# Mutating a minibinder against the molybdopterin synthase sulfur carrier subunit

The target is the molybdopterin synthase sulfur carrier subunit from Hyphomicrobiales.

Target sequence: MKIKYFAWVAEIIDKREEEIKVPEHVTDVKTLINFLCTMGGSYEAAFANRKQIKFAINQKISRSDSKITNNDEVAFFPPMTGG

Starting binder sequence: PSDEQIIKILNKVFADYYSAEQKKINADKGLSPEERDDAYLFIGNVGMDKAFDEAVRRGFYVSPALKKELLRLFVQIADRKKAQQ

Folding the sequences together gives this model.
């Protein structure tokens, strides 16, 4: 699974992208976020504000309960802010 | 290059990307209003990354102050393009 992070999400996690293999119980965005939070404190810090974080699956806006696999790309991005 | 030249170049990179992707979003009849707004937000974030990647490829120095100004201008470009539809 390829994961991309944008703006302040990427800053907190200190990555713009990564590729990981997720366990079988990771089947949607909610379970993906829970799994990422087990990987370290930077993920916990980023997703503490998860209500403000939007996501896309394979470059398309999708429902939070949409199924995902290790072959998918997931993007996490916040609202754009003006200066 | 000067900050003005950098702004001109990177604004064009952002604006061109945003316009092309906006056309695809607008053509997608299956999007709800909320999904459409989120899609515009997504391409805005991608466009910003593409512009800053272009600065790296060209060897531009982008100071923290210039970066803040560019982000402000990119938001204005996106807002103007959304208002025109």
């Amino acid at each position: 699974m390829k994961i991309k992070y944008f703006a302040w999400v990427a800053e907190i996690i200190d990555k713009r992208e990564e590729e990981i293999k997720v366990p079988e119980h990771v089947t949607d965005v909610k379970t993906l976020i829970n799994f990422l939070c087990t990987m370290g404190g930077s993920y916990e810090a980023a997703f503490a504000n998860r209500k403000q974080i939007k996501f896309a699956i394979n470059q398309k806006i999708s429902r939070s309960d949409s199924k995902i696999t290790n072959n998918d790309e997931v993007a996490f991005f916040p609202p754009m802010t003006g200066g | 290059p000067s900050d003005e030249q950098i702004i001109k170049i990177l604004n064009k990179v952002f604006a061109d990307y945003y316009s092309a992707e906006q056309k695809k979003i607008n053509a997608d009849k299956g999007l709800s209003p909320e999904e459409r707004d989120d899609a515009y937000l997504f391409i805005g974030n991608v466009g910003m990354d593409k512009a800053f990647d272009e600065a790296v490829r060209r060897g531009f120095y982008v100071s923290p102050a210039l970066k803040k100004e560019l982000l402000r201008l990119f938001v204005q470009i996106a807002d103007r393009k959304k208002a025109q539809q």

Every structure and every change in binding described here is computed, not measured.

## Trial 1: Phe42Trp

The starting design is the first incumbent. Its Phe42, on helix 2, rests against the target's strand residues Phe6, Ala56, Ala75 and Phe77 and loop residue Gln59. Variant Phe42Trp is predicted to be affinity-lowering. Tryptophan keeps those neighbors, reaches the target's Ile61 and hydrogen-bonds to the Gln59 backbone. The extra contacts do not help, perhaps because the larger ring fits less comfortably.

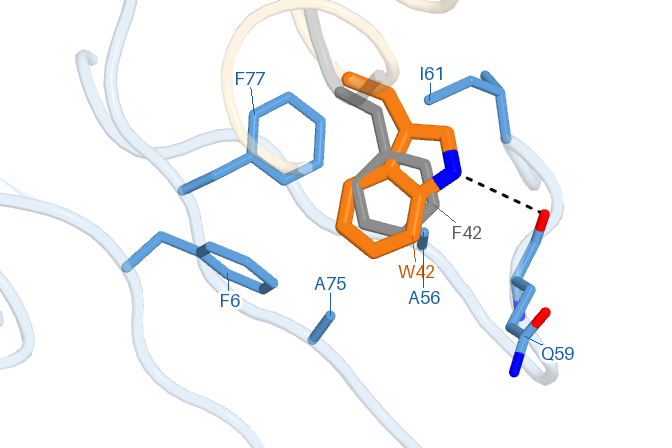
Phe42Trp beside target Phe6, Ala56, Gln59, Ile61, Ala75 and Phe77, with the old side chain gray, the new one orange and target residues blue. These views use one predicted model apiece and draw its polar contacts as dashes; the text goes by what most predictions agree on, which may be fewer bonds.

## Trial 2: Asp49Thr

Binder Asp49, on helix 2, touches the target's Phe6 and forms a salt bridge with its Arg16. Following Asp49Thr, the modelled complex is about equally stable. Threonine keeps the Phe6 contact but loses the bridge, while a new one between binder Lys67 and target Glu11 may compensate. The incumbent stays.

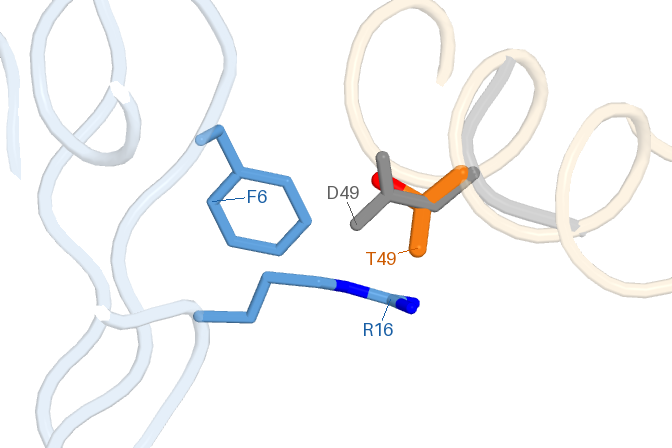
Asp49Thr with target Phe6 and Arg16.

## Trial 3: Phe42Met, Asp53Glu and Val75Ala

Besides Phe42 on the target's strands, this trial changes binder Asp53, which pairs with target Arg16, and Val75, which lies on helix 3 against the target's tail at Met80, Thr81 and Gly82. As a result of these mutations, much predicted affinity is lost. Met42 touches the target's Gln59, Ile61 and Phe77 but leaves Phe6, Ala56 and Ala75. Glu53 finds no lasting partner, and Ala75 on the binder only grazes Met80. Three sites are thinned at once, so the blame cannot be divided.

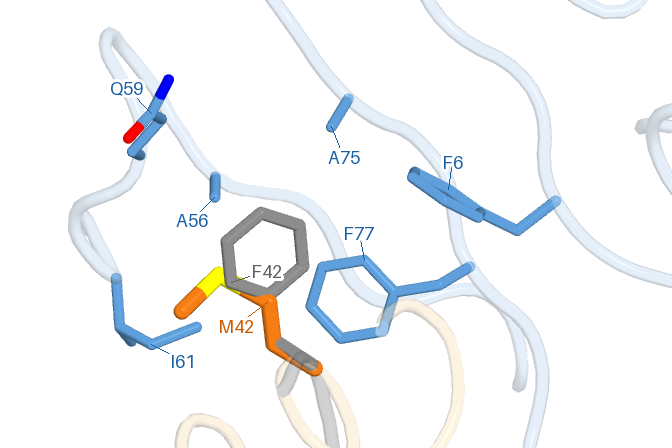
Phe42Met with target Phe6, Ala56, Gln59, Ile61, Ala75 and Phe77.

## Trial 4: Asp38Pro, Leu41Arg and Phe74Tyr

On helix 2, Asp38 bridges to target Lys54 and touches Ile61, while Leu41 covers the target from Phe77 to Met80. On helix 3, Phe74 only brushes Met80. This variant is predicted to be strongly affinity-lowering, and it has no reliably placed complex. Proline may distort the helix while removing the salt bridge, and arginine brings a long, charged chain to a largely nonpolar patch.

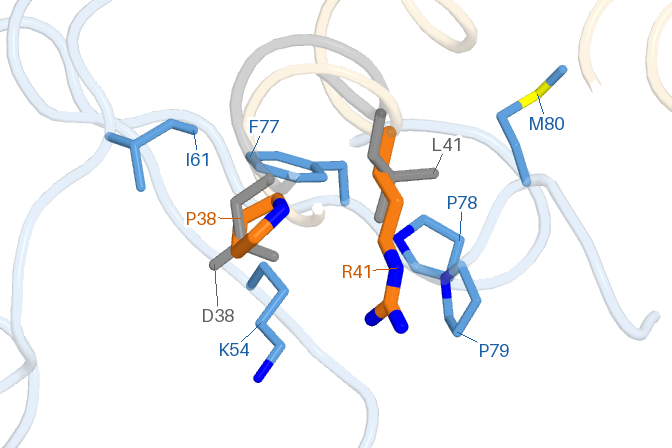
Leu41Arg and Asp38Pro with target Lys54, Ile61 and Phe77 through Met80.

## Trial 5: Glu35Trp, Ala39Leu and Phe74Met

Binder Glu35 leans on the target's Ile61, and nearby Ala39 just reaches it. Binder Phe74 lies at the fringe of target Met80. Following these mutations, the modelled complex is far less stable. The binder's position becomes uncertain, leaving no contacts to interpret. Two enlarged side chains may crowd Ile61, although the change at 74 could also contribute.

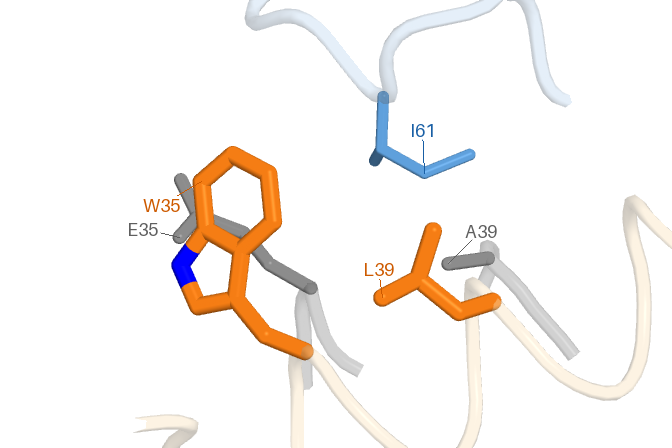
Glu35Trp and Ala39Leu with target Ile61.

## Trial 6: Glu35Lys, Asp53Pro and Arg72Lys

Binder Glu35 touches target Ile61, Asp53 pairs with target Arg16, and Arg72 on helix 3 has no consistent partner. As a result of these mutations, predicted affinity is lost. Lys35 only skims the target's Ile61 and Arg63, Pro53 gives up the salt bridge, and Lys72 lightly meets the target's Gly82 and Gly83. The missing bridge, a proline in a helix and a positive charge near Arg63 are all plausible costs.

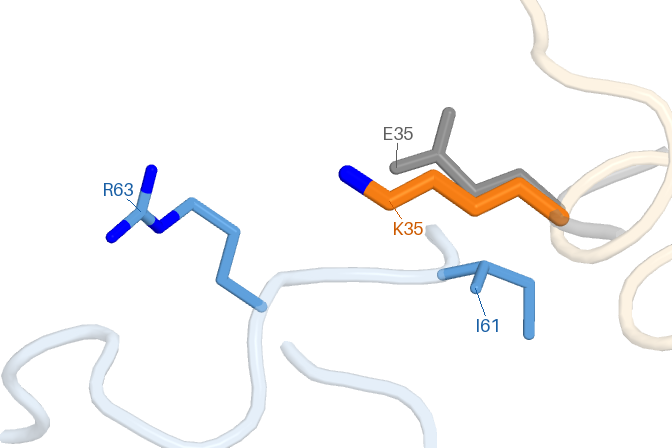
Glu35Lys with target Ile61 and Arg63.

## Trial 7: Asn45Leu

Binder Asn45, on helix 2, sits against the target's Phe6 and Phe77 and hydrogen-bonds to the backbone of Pro78. Variant Asn45Leu is predicted to be roughly affinity-preserving, and the incumbent stays. Leucine keeps both aromatic neighbors but cannot make the hydrogen bond. Binder Leu41 loses target Pro78 and binder Met48 loses target Met80, while binder Glu34 gains a salt bridge to target Lys54. That bridge, or leucine's resemblance to asparagine in shape, may explain the tolerance.

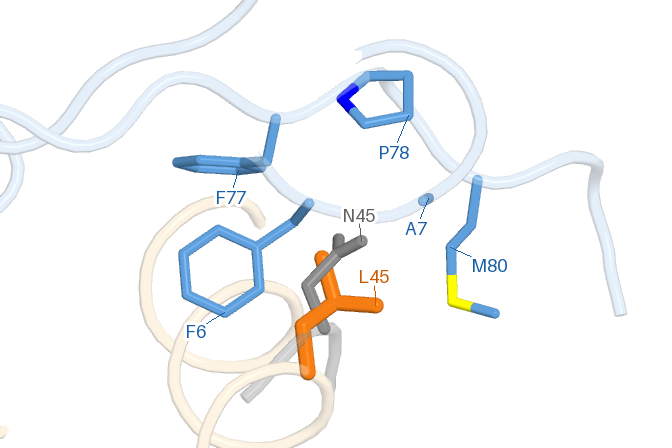
Asn45Leu with target Phe6, Ala7, Phe77, Pro78 and Met80.

## Trial 8: Phe14Gln, Asp38Gln and Phe42Ala

Phe14, on binder helix 1, lightly touches target Met80. Asp38 holds the bridge to target Lys54, and Phe42 covers the strands around target Phe6 and Phe77. Following these mutations, the modelled complex is far less stable. No dependable binding arrangement emerges. Removing a central ring together with a charge pair probably leaves too little to locate helix 2.

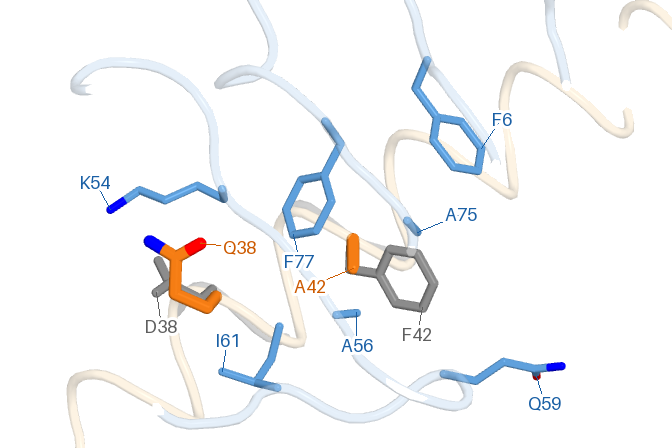
Phe42Ala and Asp38Gln laid onto the incumbent's pose, with target Phe6, Lys54, Ala56, Gln59, Ile61, Ala75 and Phe77.

## Trial 9: Val75Leu

Binder Val75 contacts Met80, Thr81 and Gly82 in the target's tail. As a result of Val75Leu, predicted affinity is neither appreciably gained nor lost. Leucine keeps Met80 and Gly82 but lets go of Thr81. This site seems to accept either branched hydrophobic residue, and the incumbent keeps valine.

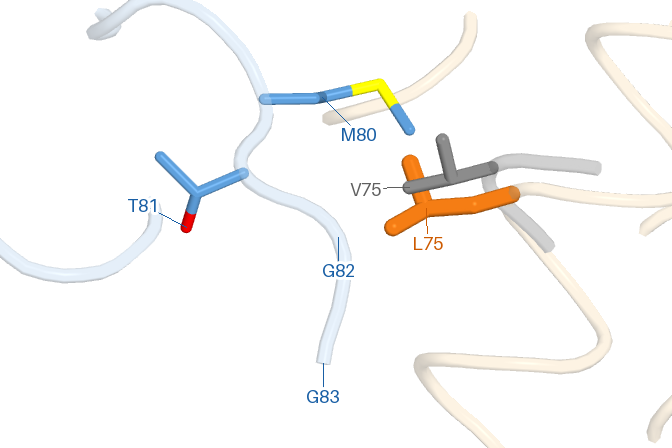
Val75Leu with target Met80, Thr81, Gly82 and Gly83.

## Trial 10: Asn45Gln

Binder Asn45 offers its amide to the backbone of target Pro78, beside Phe6 and Phe77. Variant Asn45Gln is predicted to be affinity-lowering. Glutamine still meets both rings, but the hydrogen bond disappears, as does the contact of binder Leu41 with Pro78. Leucine gave up the same interactions at little cost, so the longer side chain may be the real difficulty.

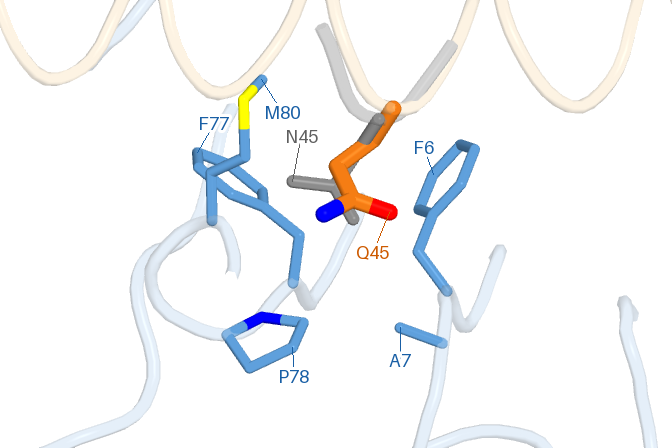
Asn45Gln with target Phe6, Ala7, Phe77, Pro78 and Met80.

## Trial 11: Asp38Lys, Leu41Ala and Phe74Asp

Binder Asp38 pairs with target Lys54, Leu41 lies along target Phe77 through Met80, and Phe74 is in faint contact with Met80. Following these mutations, the modelled complex is far less stable, and the binder cannot be placed with confidence. Lysine would face a like charge, alanine would cover less surface, and losing Phe74 might loosen the binder's own fold. None of these effects is isolated.

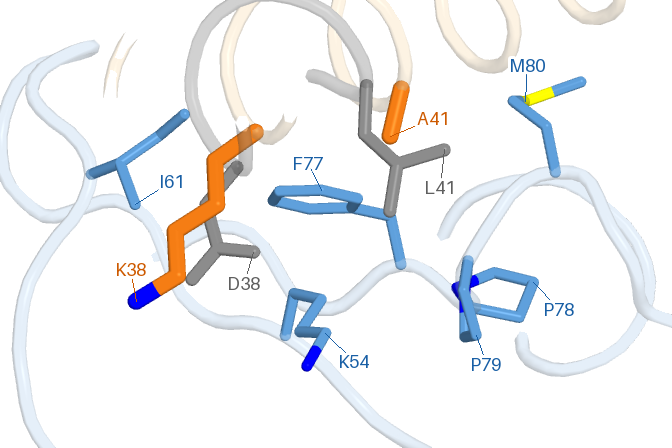
Leu41Ala and Asp38Lys with target Lys54, Ile61 and Phe77 through Met80.

## Trial 12: Phe42Ser

Binder Phe42 spans the target's Phe6, Ala56, Gln59, Ala75 and Phe77. As a result of Phe42Ser, much predicted affinity is lost. This mutation alone is enough to leave the binding mode unresolved. A small polar side chain presumably cannot cover the nonpolar patch. Since tryptophan also fares worse, the site appears to suit a ring of phenylalanine's size.

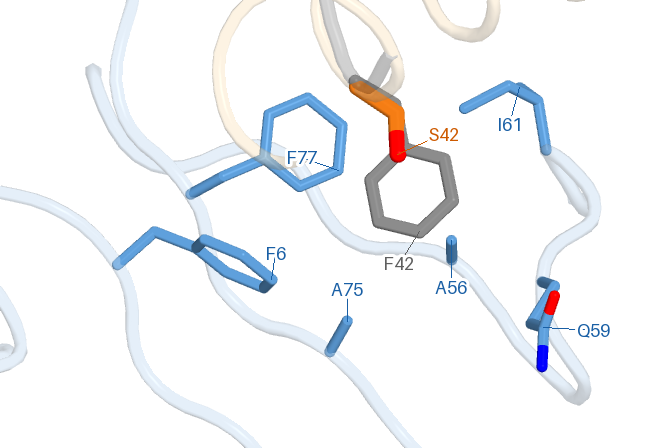
Phe42Ser laid onto the incumbent's pose, with target Phe6, Ala56, Gln59, Ile61, Ala75 and Phe77.

## Trial 13: Leu41Asn, Met48Gln and Asp49Glu

All three positions lie on helix 2. Leu41 touches target Phe77 through Met80, Met48 meets Met80, and Asp49 contacts Phe6 while bridging to Arg16. This variant is predicted to be affinity-enhancing and becomes the incumbent.

Asn41 stays against Phe77 and Pro79 and adds a hydrogen bond to the Met80 backbone. Gln48 retains Met80, which binder Phe14 now also engages more fully. Glu49 keeps Phe6 and the salt bridge, and its longer chain lies against Arg16. Satisfying the tail's backbone and reaching Arg16 more easily could both help, but the credit belongs to the set.

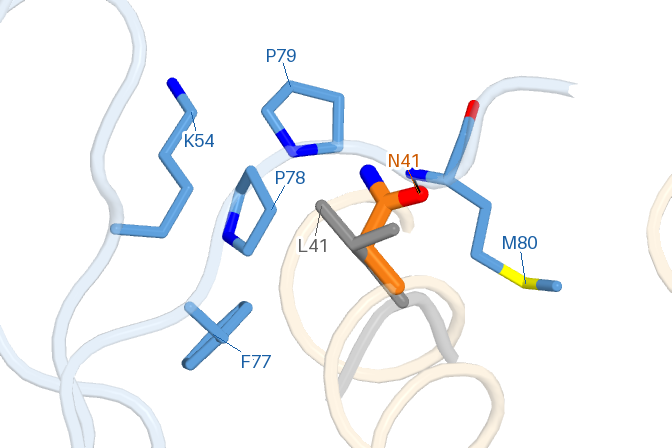
Leu41Asn with target Lys54 and Phe77 through Met80.

## Trial 14: Asn45Met

In the new incumbent, Asn45 still touches target Phe6 and Phe77 and bonds to the Pro78 backbone. Following Asn45Met, the modelled complex is far less stable. Methionine contacts all three residues without the hydrogen bond, while binder Asn41 gains a bond to the Pro78 backbone and closer contact with Met80. The contacts alone do not explain so large a drop. Both glutamine and methionine are longer than asparagine or leucine, which suggests limited room, although methionine is tested in a different background.

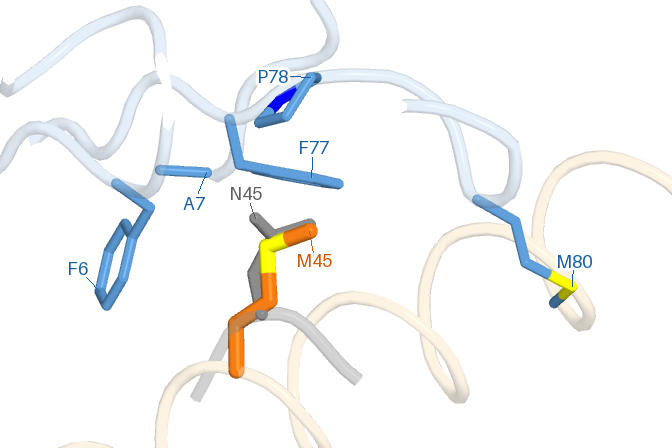
Asn45Met with target Phe6, Ala7, Phe77, Pro78 and Met80.

## Trial 15: Gln48Glu

Binder Gln48 rests against the target's Met80. As a result of Gln48Glu, predicted affinity is gained, and this variant becomes the incumbent. Glutamate keeps the Met80 contact, while on helix 3 Leu71 gains contact with target Gly83 and Val75 with target Gly82. The tail may be seated better, but Glu48 forms no salt bridge with the target, and the contacts do not show why its charge helps.

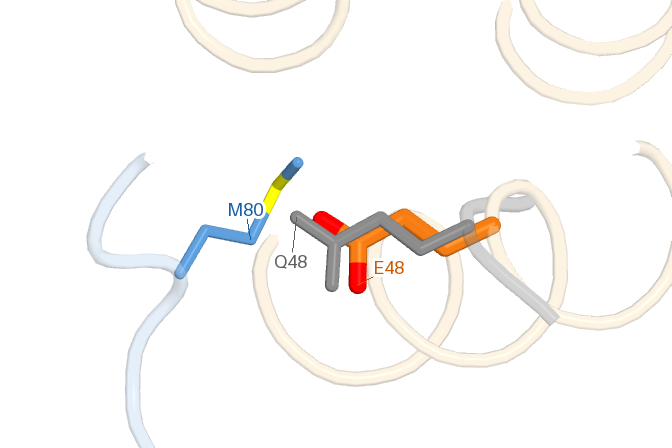
Gln48Glu with target Met80.

## Trial 16: Glu48Asp

Binder Glu48 lies alongside target Met80. Variant Glu48Asp is predicted to be strongly affinity-lowering, with no trustworthy placement on the target. The charge is unchanged, so length probably matters: methionine, glutamine and glutamate all reach Met80, whereas aspartate may fall short. Aspartate is also less favorable in a helix.

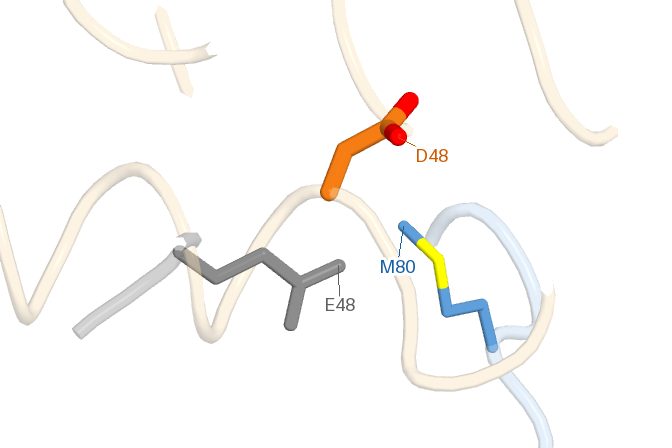
Glu48Asp laid onto the incumbent's pose, with target Met80.

## Trial 17: Glu35Ala, Asp38Glu and Leu71Ala

Binder Glu35 and Asp38 both touch target Ile61, Asp38 bridges to Lys54, and Leu71 lies against the target's terminal Gly82 and Gly83. Following these mutations, the modelled complex is far less stable. Glu38 preserves aspartate's contacts, but Ala35 only grazes Ile61 and Ala71 only grazes Gly82. Binder Ala78 loses target Met80. New contacts, from binder Asn41 to the target's Pro78 backbone and from binder Arg72 to Gly82, do not make up the difference. The two truncations are likely suspects, though neither is tested alone.

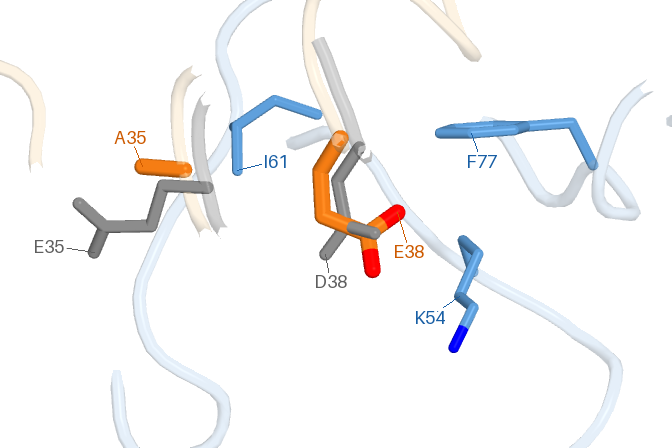
Asp38Glu and Glu35Ala with target Lys54, Ile61 and Phe77.

## The final design

The best design is the incumbent from trial 15, which carries Leu41Asn, Met48Glu and Asp49Glu. It is predicted to bind far better than the starting design, with a confidently modelled interface.

Final binder sequence: PSDEQIIKILNKVFADYYSAEQKKINADKGLSPEERDDAYNFIGNVGEEKAFDEAVRRGFYVSPALKKELLRLFVQIADRKKAQQ

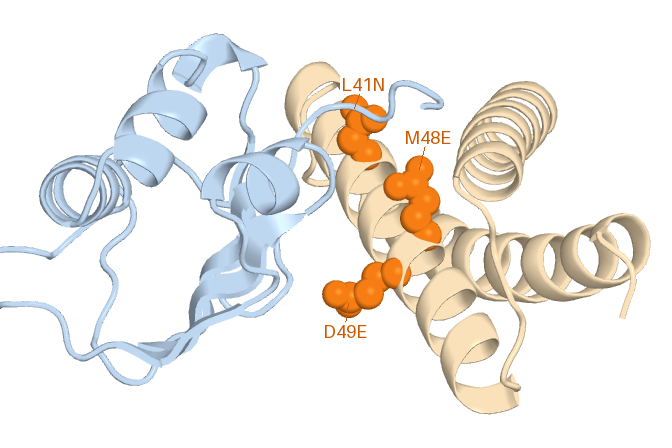
The final complex, with the target pale blue, the binder pale orange and the side chains that differ from the start as orange spheres.

## What this target wants from a binder

The predictions favor a helix that lays phenylalanine at position 42 across the target's Phe6, Ala56, Ala75 and Phe77, with binder Val46 also covering Phe6. Position 45 suits a compact residue: asparagine bonds to the target's Pro78 backbone, and leucine is tolerated in the starting design.

Around this center, the favored design places acids opposite the target's basic residues. Binder Asp38 pairs with Lys54, Glu49 with Lys4 and Arg16, and Asp53 with Arg16, although threonine at 49 is tolerated in the starting design. Binder Glu35 adds contact with target Ile61.

The target's tail is held from several sides. Binder Asn41 bonds to the Met80 backbone, while Glu48, Phe14 and Ala78 surround that residue. Binder Leu71 and Val75 supply branched hydrophobic chains against the end of the tail, with leucine also accepted at 75, and Arg72 makes a backbone hydrogen bond to Gly82.

The clearest predicted penalties come from tryptophan or serine at 42, glutamine or methionine at 45, and aspartate at 48. Prolines in helix 2, bulky residues beside target Ile61, loss of the acid at 38 and alanine at 71 or 75 also look unfavorable, but that evidence comes only from combined mutations.